# A nanobody against the DUF1893 domain of Haliovirga abyssi

A phenylalanine on a helix of the DUF1893 domain-containing protein from Haliovirga abyssi lies within reach of the nanobody studied here. The site around it includes a second helical phenylalanine, a stretch of strand and several charged side chains. All structures and binding effects described below are computed, and none has been measured.

Target sequence: MQDTMRILKNNEIIFRSRKKWIYPLFDAEIFIEKFNLNTEEIEIEDKIIGKAAAAFIIKMNVKKIYAHLLSELAKELLEKYNIEYKYDKIVKRINCKTEELFNKEDDVEKIVKILKERVKEN

Starting nanobody: QVQLQESGGGLVQAGGSLRLSCAASGTDSNFLIMGWYRQAPGKERELVAGITTAGLTGYADSVKSRFTISRDNAKNTVYLQMNSLKPEDTAVYYCAAGDGFVEDDAYWGQGTQVTVSS

This is the structural model for those sequences.
Amino acid sequence: MQDTMRILKNNEIIFRSRKKWIYPLFDAEIFIEKFNLNTEEIEIEDKIIGKAAAAFIIKMNVKKIYAHLLSELAKELLEKYNIEYKYDKIVKRINCKTEELFNKEDDVEKIVKILKERVKEN
Amino acid sequence: QVQLQESGGGLVQAGGSLRLSCAASGTDSNFLIMGWYRQAPGKERELVAGITTAGLTGYADSVKSRFTISRDNAKNTVYLQMNSLKPEDTAVYYCAAGDGFVEDDAYWGQGTQVTVSS
């Protein structure tokens, strides 16, 4: 899959991105707003979902995800918020800075705030 | 190798109508999302309307109810019907296509001028 992230509605792809890290989810947030999507009717498919991505998806009020690679940290957060999920592979932690940074942080609002601040620093 | 060709711009009096067309061609030109942005002199480029292959549409608040976007997937062509045109709709209209429909990842046409006079 060349896409890093997709949005599906009724099993049809309605959005795709090849951007890396959290950037596809930022674009997805804008797309959802511009197209006035009901987030309970869509699924996010992503190559890699760590805890940071999971927090963002929860904040977007998306109820269904499919991760090709899921971290256990993300899985725990998704379960806490009753998000329907499936995955191909699971690992304890994804090897990236944000997985380490949010290792013990479960406050979704705080995680999303920090993520948005880190994007601005780039 | 992707090319977007706009047509249908021009000069029209306030209250009038125009229909813009944009045909996509070239390798891998079957985009999930096609639509229109516009840029008036001295202003930033702004989203006007977009449509997905599935027929999901989005509109800027300033054009909602006056503009209608449609798409012919077989022809890779997007249309913008612009009714009740106002002088503030005067801008260069750019066809855009992409899978996420974000400015920095989209393919762009060269633009077509729309001028709405009093």
């Amino acid at each position: 899959m060349q896409d890093t992230m997709r949005i599906l509605k009724n099993n049809e792809i309605i959005f795709r991105s090849r951007k890396k890290w959290i950037y596809p989810l930022f674009d997805a947030e804008i797309f959802i707003e511009k197209f006035n999507l009901n987030t309970e009717e869509i699924e996010i498919e992503d190559k890699i979902i760590g805890k940071a991505a999971a927090a963002f998806i929860i904040k977007m009020n998306v109820k269904k995800i499919y991760a090709h690679l899921l971290s256990e940290l993300a899985k725990e957060l998704l379960e806490k918020y009753n998000i329907e999920y499936k995955y191909d592979k699971i690992v304890k932690r994804i090897n990236c800075k944000t997985e380490e940074l949010f290792n013990k942080e479960d406050d979704v609002e705080k995680i999303v705030k920090i993520l948005k601040e880190r994007v601005k620093e780039n | 190798q992707v090319q977007l060709q706009e047509s249908g711009g021009g000069l029209v009096q306030a209250g009038g109508s125009l229909r813009l067309s944009c045909a996509a061609s070239g390798t891998d030109s079957n985009f999930l999302i096609m639509g229109w942005y516009r840029q008036a002199p001295g202003k930033e480029r702004e989203l006007v309307a977009g449509i997905t292959t599935a027929g999901l549409t989005g509109y800027a608040d300033s054009v909602k109810s006056r503009f209608t976007i449609s798409r012919d997937n077989a022809k890779n062509t997007v249309y913008l019907q612009m009714n009740s045109l106002k002088p503030e709709d005067t801008a260069v209209y750019y066809c855009a296509a992409g899978d996420g429909f974000v400015e920095d990842d989209a393919y762009w046409g060269q633009g077509t001028q729309v001028t709405v006079s009093s």

Numbering runs sequentially along each chain, without an antibody numbering scheme. In the starting model, the binder's CDR1 rests Leu32 against target Ile13, Phe15 and Arg16, and Ile33 against Phe31. Framework Leu47 meets target Lys34, while Leu56 of CDR2 meets Phe35 and Leu37. In CDR3, Asp99 holds target Arg16 through a backbone hydrogen bond and a salt bridge, and Asp104 pairs with Lys19. Binder Val102 and Asp105 lie beside target Asp27.

Each variant is built on, and compared with, the best design so far, called the template. Substitutions always refer to the binder.

## CDR2 along the helix and strand

In the G50N+Y59R variant, predicted recognition of the target is far poorer than in the starting template. Both positions are in CDR2, where Gly50 originally grazes target Phe35 and Tyr59 grazes Lys34. The variant yields no reliable bound structure, so its contacts cannot be read. Crowding at position 50 and a positive charge near Lys34 are both plausible costs.

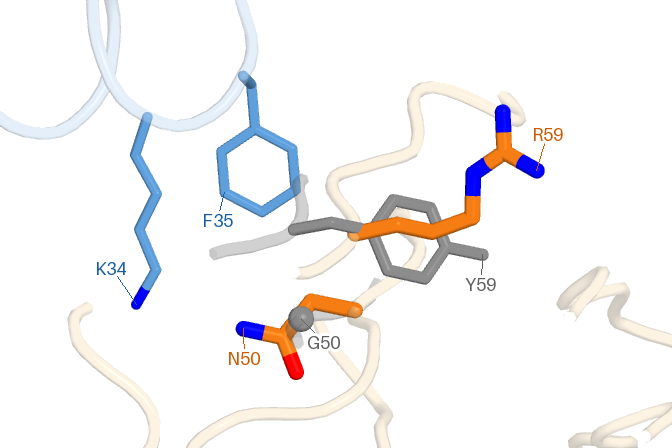
G50N+Y59R near target Lys34 and Phe35, with old side chains in gray, new ones in orange and target residues in blue. Throughout, dashed lines are the polar contacts of just the one model drawn; the text counts only contacts that most of the models share.

Assuming the binder acquires A54V, the complex is predicted to be much more stable. Ala54 in CDR2 hardly reaches target Glu12, whereas valine rests against both Glu12 and Ile14. Its two extra methyl groups probably fill space over the strand. Elsewhere, binder Phe101 gains contact with target Phe35 as Leu56 loses it. This variant becomes the template.

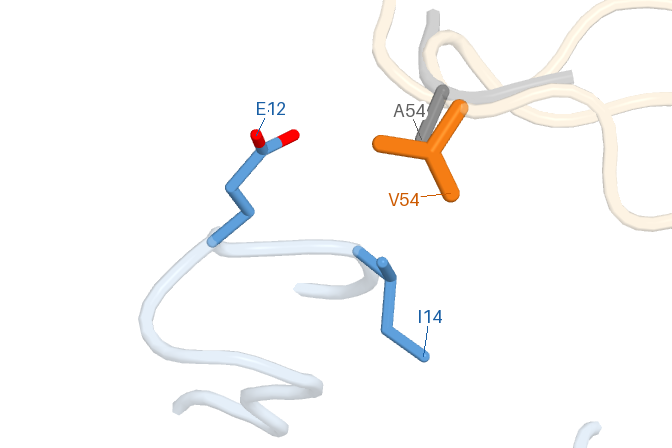
A54V beside target Glu12 and Ile14.

With L56M+T57F, the modelled association deteriorates sharply. Met56 keeps the contacts that leucine makes with target Lys9 and Leu37 and adds Ile14. Phe57, like the threonine it replaces, only brushes Phe35. The contacts do not explain the loss, but they show that a ring placed near a target ring need not stack against it.

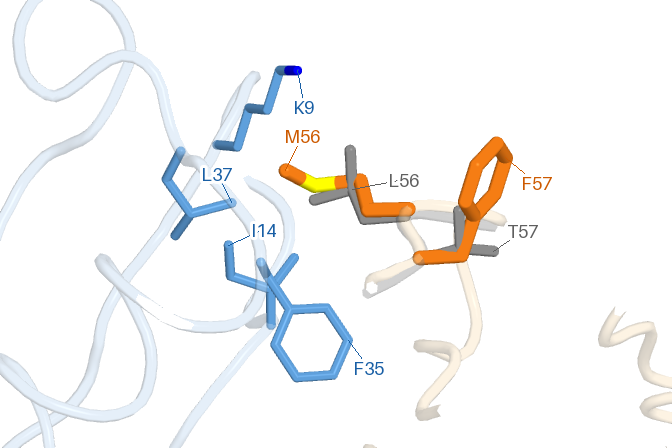
L56M+T57F with target Lys9, Ile14, Phe35 and Leu37.

Under G58D+D104T, predicted binding is much worse. Asp58 in CDR2 presses against target Lys34 and Phe35, which glycine only skims, and binder Leu47 loses its contact with Lys34. In CDR3, Thr104 cannot form the salt bridge that aspartate makes with target Lys19. The missing ion pair or a carboxylate beside an aromatic ring could each be responsible.

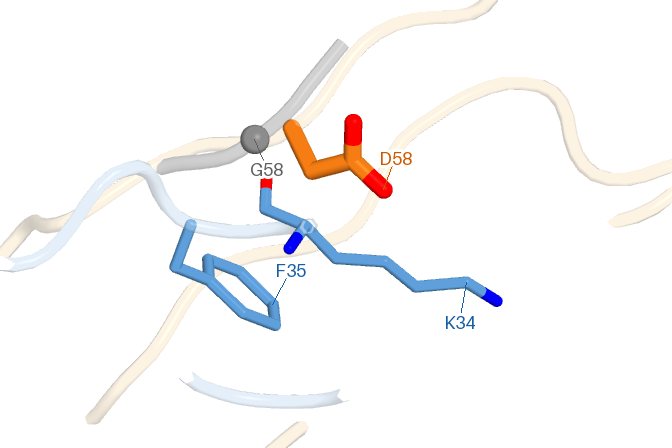
G58D next to target Lys34 and Phe35.

For G50A+I51Y, computed affinity falls steeply. The methyl group of Ala50 reaches target Phe35, while Tyr51 stays as marginal to that ring as isoleucine is. Either larger side chain might disturb the base of CDR2, although the pair does not reveal which.

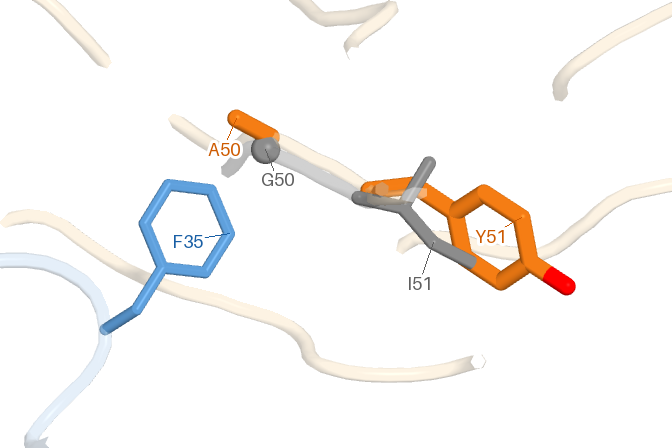
G50A+I51Y near target Phe35.

The I51K form of the binder is predicted to grip the target about as tightly as the template does. Lysine, like isoleucine, has only a glancing contact with target Phe35, which may explain why a charge is tolerated. Binder Ile33 gains contact with Phe35 and Leu56 with Ile14, while Asp104 approaches the like charge of target Asp27. The template keeps Ile51.

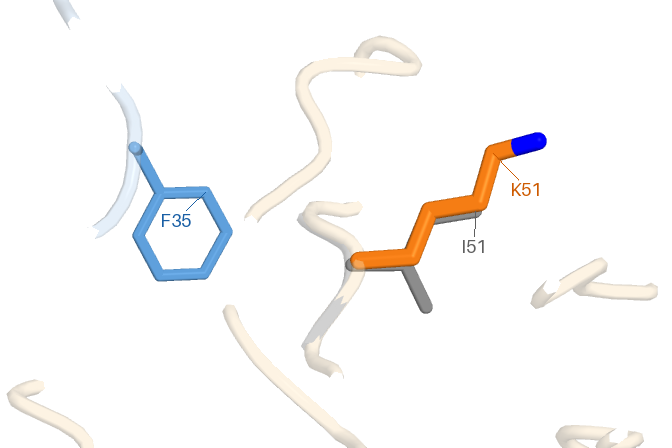
I51K near target Phe35.

In the T57D variant, predicted recognition is poorer than in the template. Both side chains sit at the fringe of target Phe35, so the contacts offer no clear cause. Threonine's small, neutral, branched side chain may simply suit this stretch of CDR2 better.

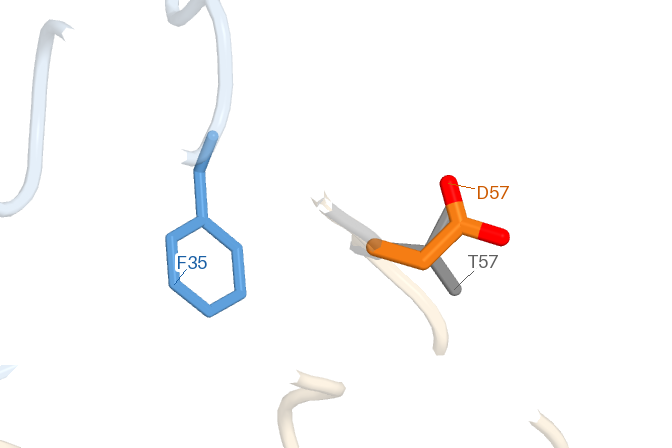
T57D near target Phe35.

## CDR1 and the neighboring CDR2 positions

If the binder acquires N30R, the complex is expected to be about as stable as before. Neither asparagine nor arginine at this CDR1 position makes a lasting contact with the target, which fits the neutral result. Binder Asp105 moves close to target Asp27, but there is no evident net cost. The substitution is not retained.

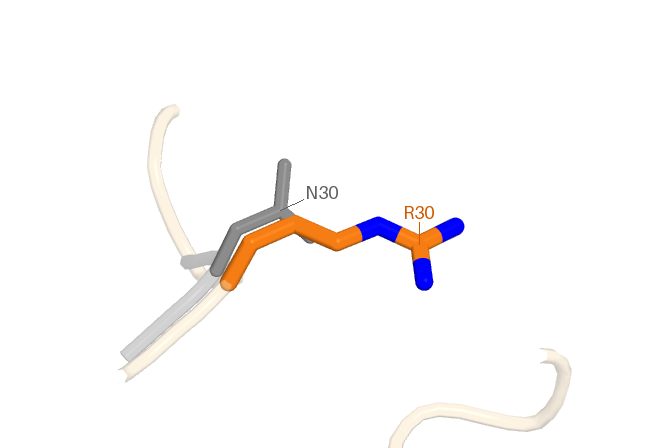
N30R, with no target residue close enough to be drawn.

With L32I+D104Q, the modelled association weakens greatly. Leu32 spans target Ile13, Ile14, Phe15 and Arg16, whereas isoleucine misses Phe15. Neutral Gln104 gives up the salt bridge and scarcely reaches target Lys19. Both a nonpolar contact and an ion pair are lost, so either substitution could contribute.

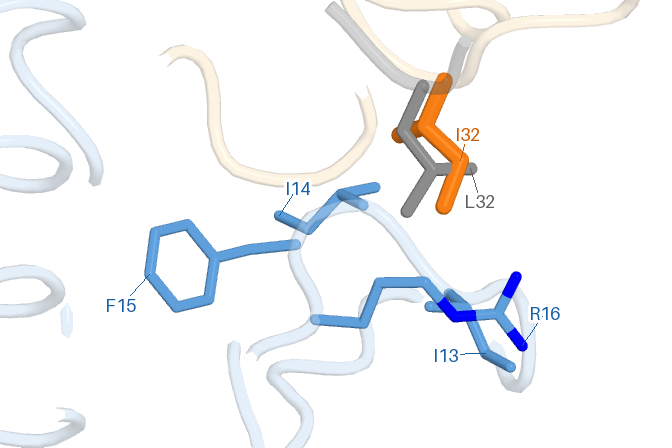
L32I against target Ile13, Ile14, Phe15 and Arg16.

Under G50L, predicted binding is worse. Leucine makes a contact with target Phe35 that glycine cannot, but binder Phe101 loses that ring and takes over from Val102 beside target Asp27. The new side chain appears to displace an existing partner. Every replacement of Gly50, alone or paired, accompanies a loss, suggesting that this space is best left open.

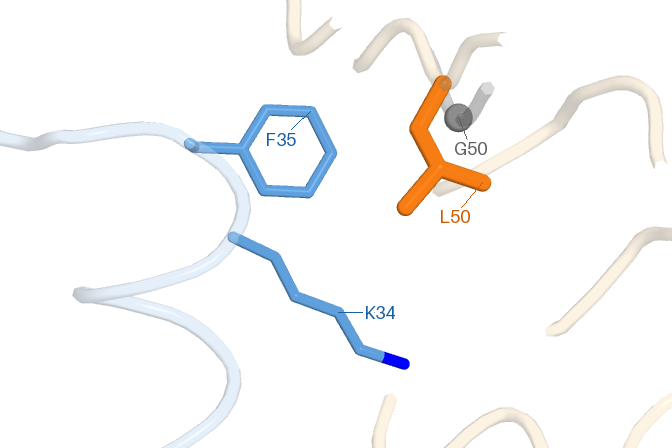
G50L beside target Lys34 and Phe35.

For I33Y, computed affinity drops markedly. Ile33 in CDR1 lies against target Phe31, while tyrosine meets Phe35 instead. Several contacts appear, including a backbone hydrogen bond from binder Tyr59 to target Lys34. However, binder Thr52 loses Phe35, Val54 loses Ile14, and Asp99 loses its backbone hydrogen bond with Arg16. The larger ring probably shifts the binder out of its former fit.

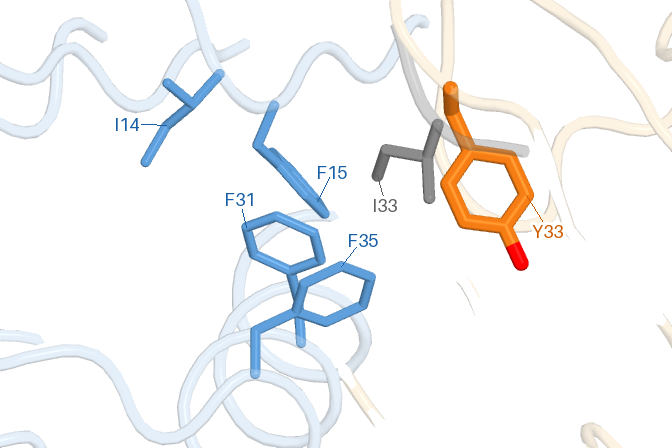
I33Y among target Ile14, Phe15, Phe31 and Phe35.

The I51V form is predicted to hold the target about as tightly as the template. Valine is one carbon shorter than isoleucine and is equally peripheral to target Phe35. Together with the lysine result, this suggests that position 51 contributes little directly to the interface. Ile51 stays.

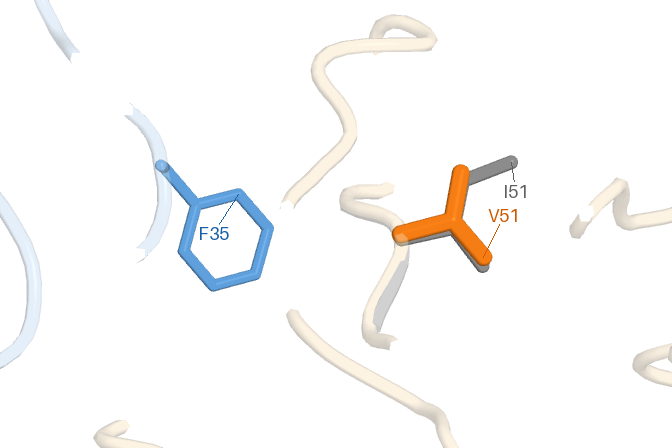
I51V near target Phe35.

In the variant carrying L32I alone, predicted recognition is poorer than in the template. Isoleucine keeps target Ile14 and Arg16 but misses Ile13 and Phe15. The Asp99 salt bridge to Arg16 also disappears, as do the contacts of binder Val54 with Ile14 and Phe101 with Phe35. Branching nearer the backbone seems to fit this strand less well. The loss is smaller than with L32I+D104Q, implying that Gln104 carries a cost of its own in that pair.

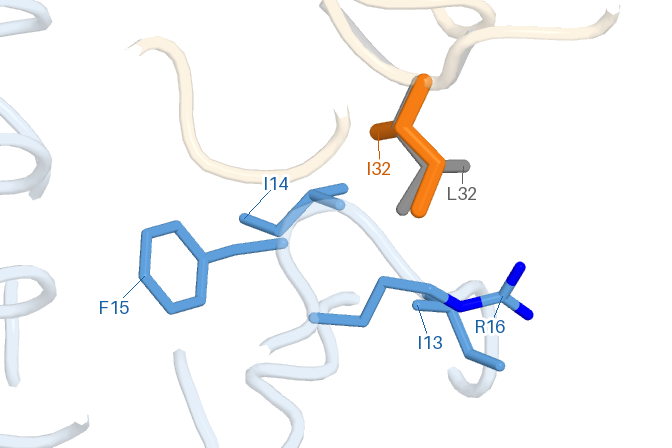
L32I with target Ile13, Ile14, Phe15 and Arg16.

Should the binder acquire L32M+L56M, the complex is expected to be far less stable. The two leucines normally cover target Ile13 through Arg16, along with Lys9 and Leu37. With methionines, no dependable binding arrangement emerges. Their flexible, unbranched chains may fit less well despite being similarly hydrophobic, but neither can be blamed individually.

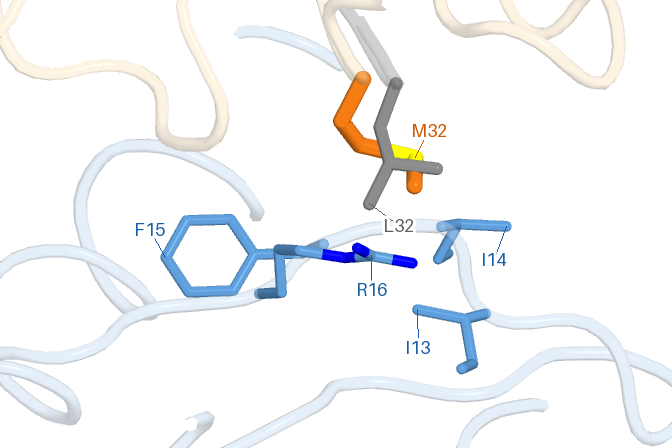
L32M near target Ile13, Ile14, Phe15 and Arg16.

## CDR3 and the edges of CDR2

With G58S+D104E, the modelled association improves. Unlike glycine, Ser58 hydrogen bonds to the backbone of target Lys34 and rests against Phe35, although binder Leu47 loses Lys34. Glu104 has no stable target contact, and neighboring Asp105 takes over the salt bridge with Lys19 while lying close to Asp27. Lys19 thus keeps an acidic partner, whereas Thr104 and Gln104 leave that bridge unreplaced. The gain cannot be assigned to either substitution, and both enter the template.

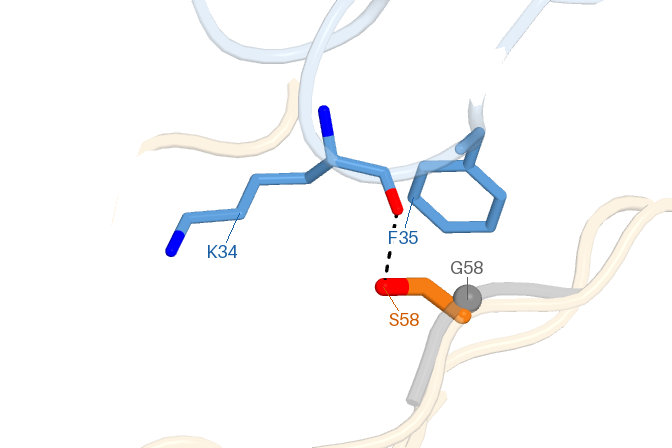
G58S beside target Lys34 and Phe35.

Under F101L, predicted binding is worse. Phe101 in CDR3 lies across target Ile30, Phe31, Lys34 and Phe35, but leucine retains only Phe35. A new contact between binder Ile33 and Phe35 does not make up the difference. The broad aromatic ring is probably needed to cover successive turns of the helix.

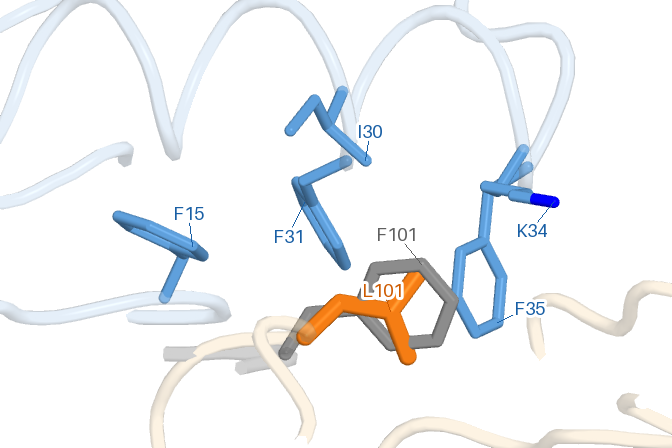
F101L with target Phe15, Ile30, Phe31, Lys34 and Phe35.

For G100D, computed affinity rises. Gly100 in CDR3 only skims target Phe15, Arg16 and Asp27, while aspartate settles against Phe15. It also approaches the like charge of Asp27, and binder Asp99 loses its salt bridge with Arg16, so the charge contacts do not explain the gain. Added packing or a less flexible loop may outweigh these costs. Asp100 joins the template.

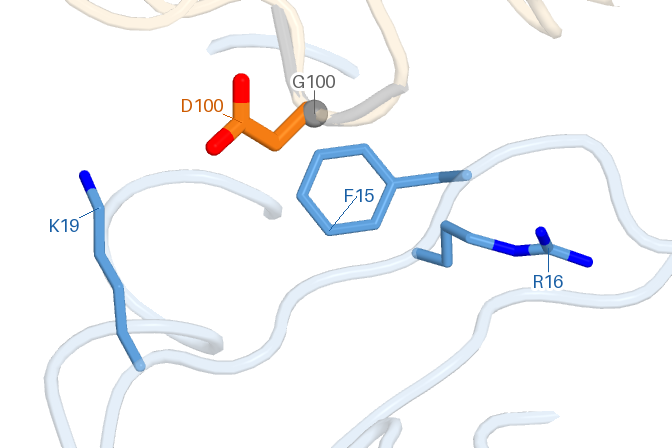
G100D near target Phe15, Arg16 and Lys19.

The T52S+S58N form is predicted to grip the target less tightly. Thr52 in CDR2 contacts target Phe31 and Phe35, whereas serine, lacking the methyl group, merely grazes Phe35. Asn58 preserves the hydrogen bond to the Lys34 backbone and the Phe35 contact, and adds packing against Lys34. The missing methyl is a plausible cause, but a penalty from the larger asparagine cannot be excluded.

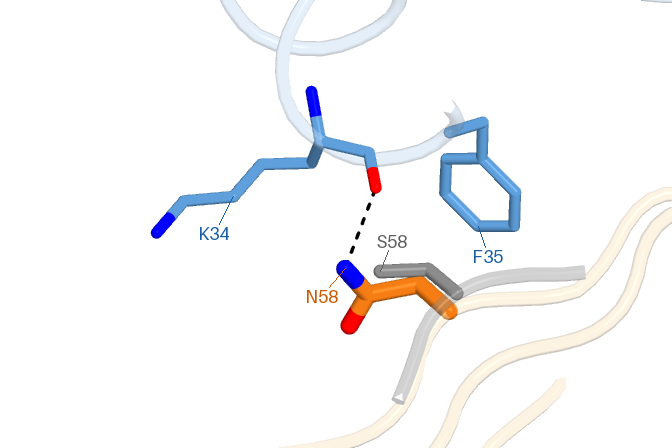
S58N beside target Lys34 and Phe35.

In the V54T variant, predicted recognition is about equal to that of the template. Threonine has nearly the shape of valine and keeps the contacts with target Glu12 and Ile14, although binder Leu56 loses Lys9 and Leu37. Taken with the alanine comparison, this suggests that branched bulk matters more here than a purely nonpolar surface. Val54 is retained.

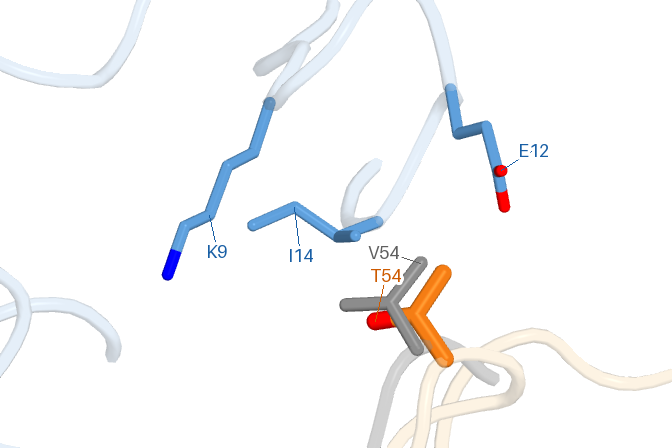
V54T with target Lys9, Glu12 and Ile14.

## The assembled interface

The best design overall carries A54V+G58S+G100D+D104E. It is predicted to bind far better than the starting nanobody, and its interface is modelled with confidence.

Final nanobody: QVQLQESGGGLVQAGGSLRLSCAASGTDSNFLIMGWYRQAPGKERELVAGITTVGLTSYADSVKSRFTISRDNAKNTVYLQMNSLKPEDTAVYYCAAGDDFVEEDAYWGQGTQVTVSS

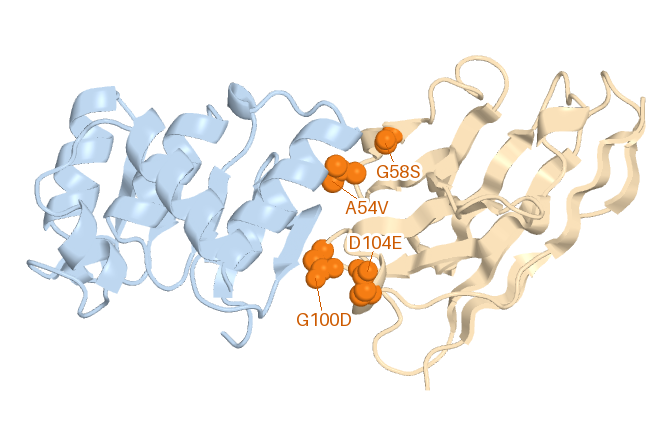
The whole final complex, with the target in pale blue, the binder in pale orange and side chains that differ from the start as orange spheres.

Along the target strand, the predictions favor leucine at binder position 32 to span Ile13 through Arg16, and a small branched residue, valine or threonine, at 54 against Glu12 and Ile14. Leu56 covers target Lys9 and Leu37, and the backbone of binder Asp99 hydrogen bonds to Arg16. Aspartate is preferred to glycine at position 100, beside target Phe15.

On the helix, they favor the aromatic ring of binder Phe101 across Ile30, Phe31, Lys34 and Phe35, with Ile33 against Phe31 and Thr52 against both phenylalanines. The preferred combination also includes Ser58, whose small polar side chain reaches the target's Lys34 backbone, and acidic residues at 104 and 105, with Asp105 pairing with target Lys19.

The predictions argue against a side chain at binder position 50, isoleucine at 32, tyrosine at 33, aspartate at 57 and leucine at 101. Methionine at 32 or 56 and neutral residues at 104 also look unfavorable, though they appear only in pairs. Position 30 tolerates arginine and position 51 lysine or valine, without benefit. Around target Phe35, the models favor preserving the existing fit over adding bulk to reach the ring.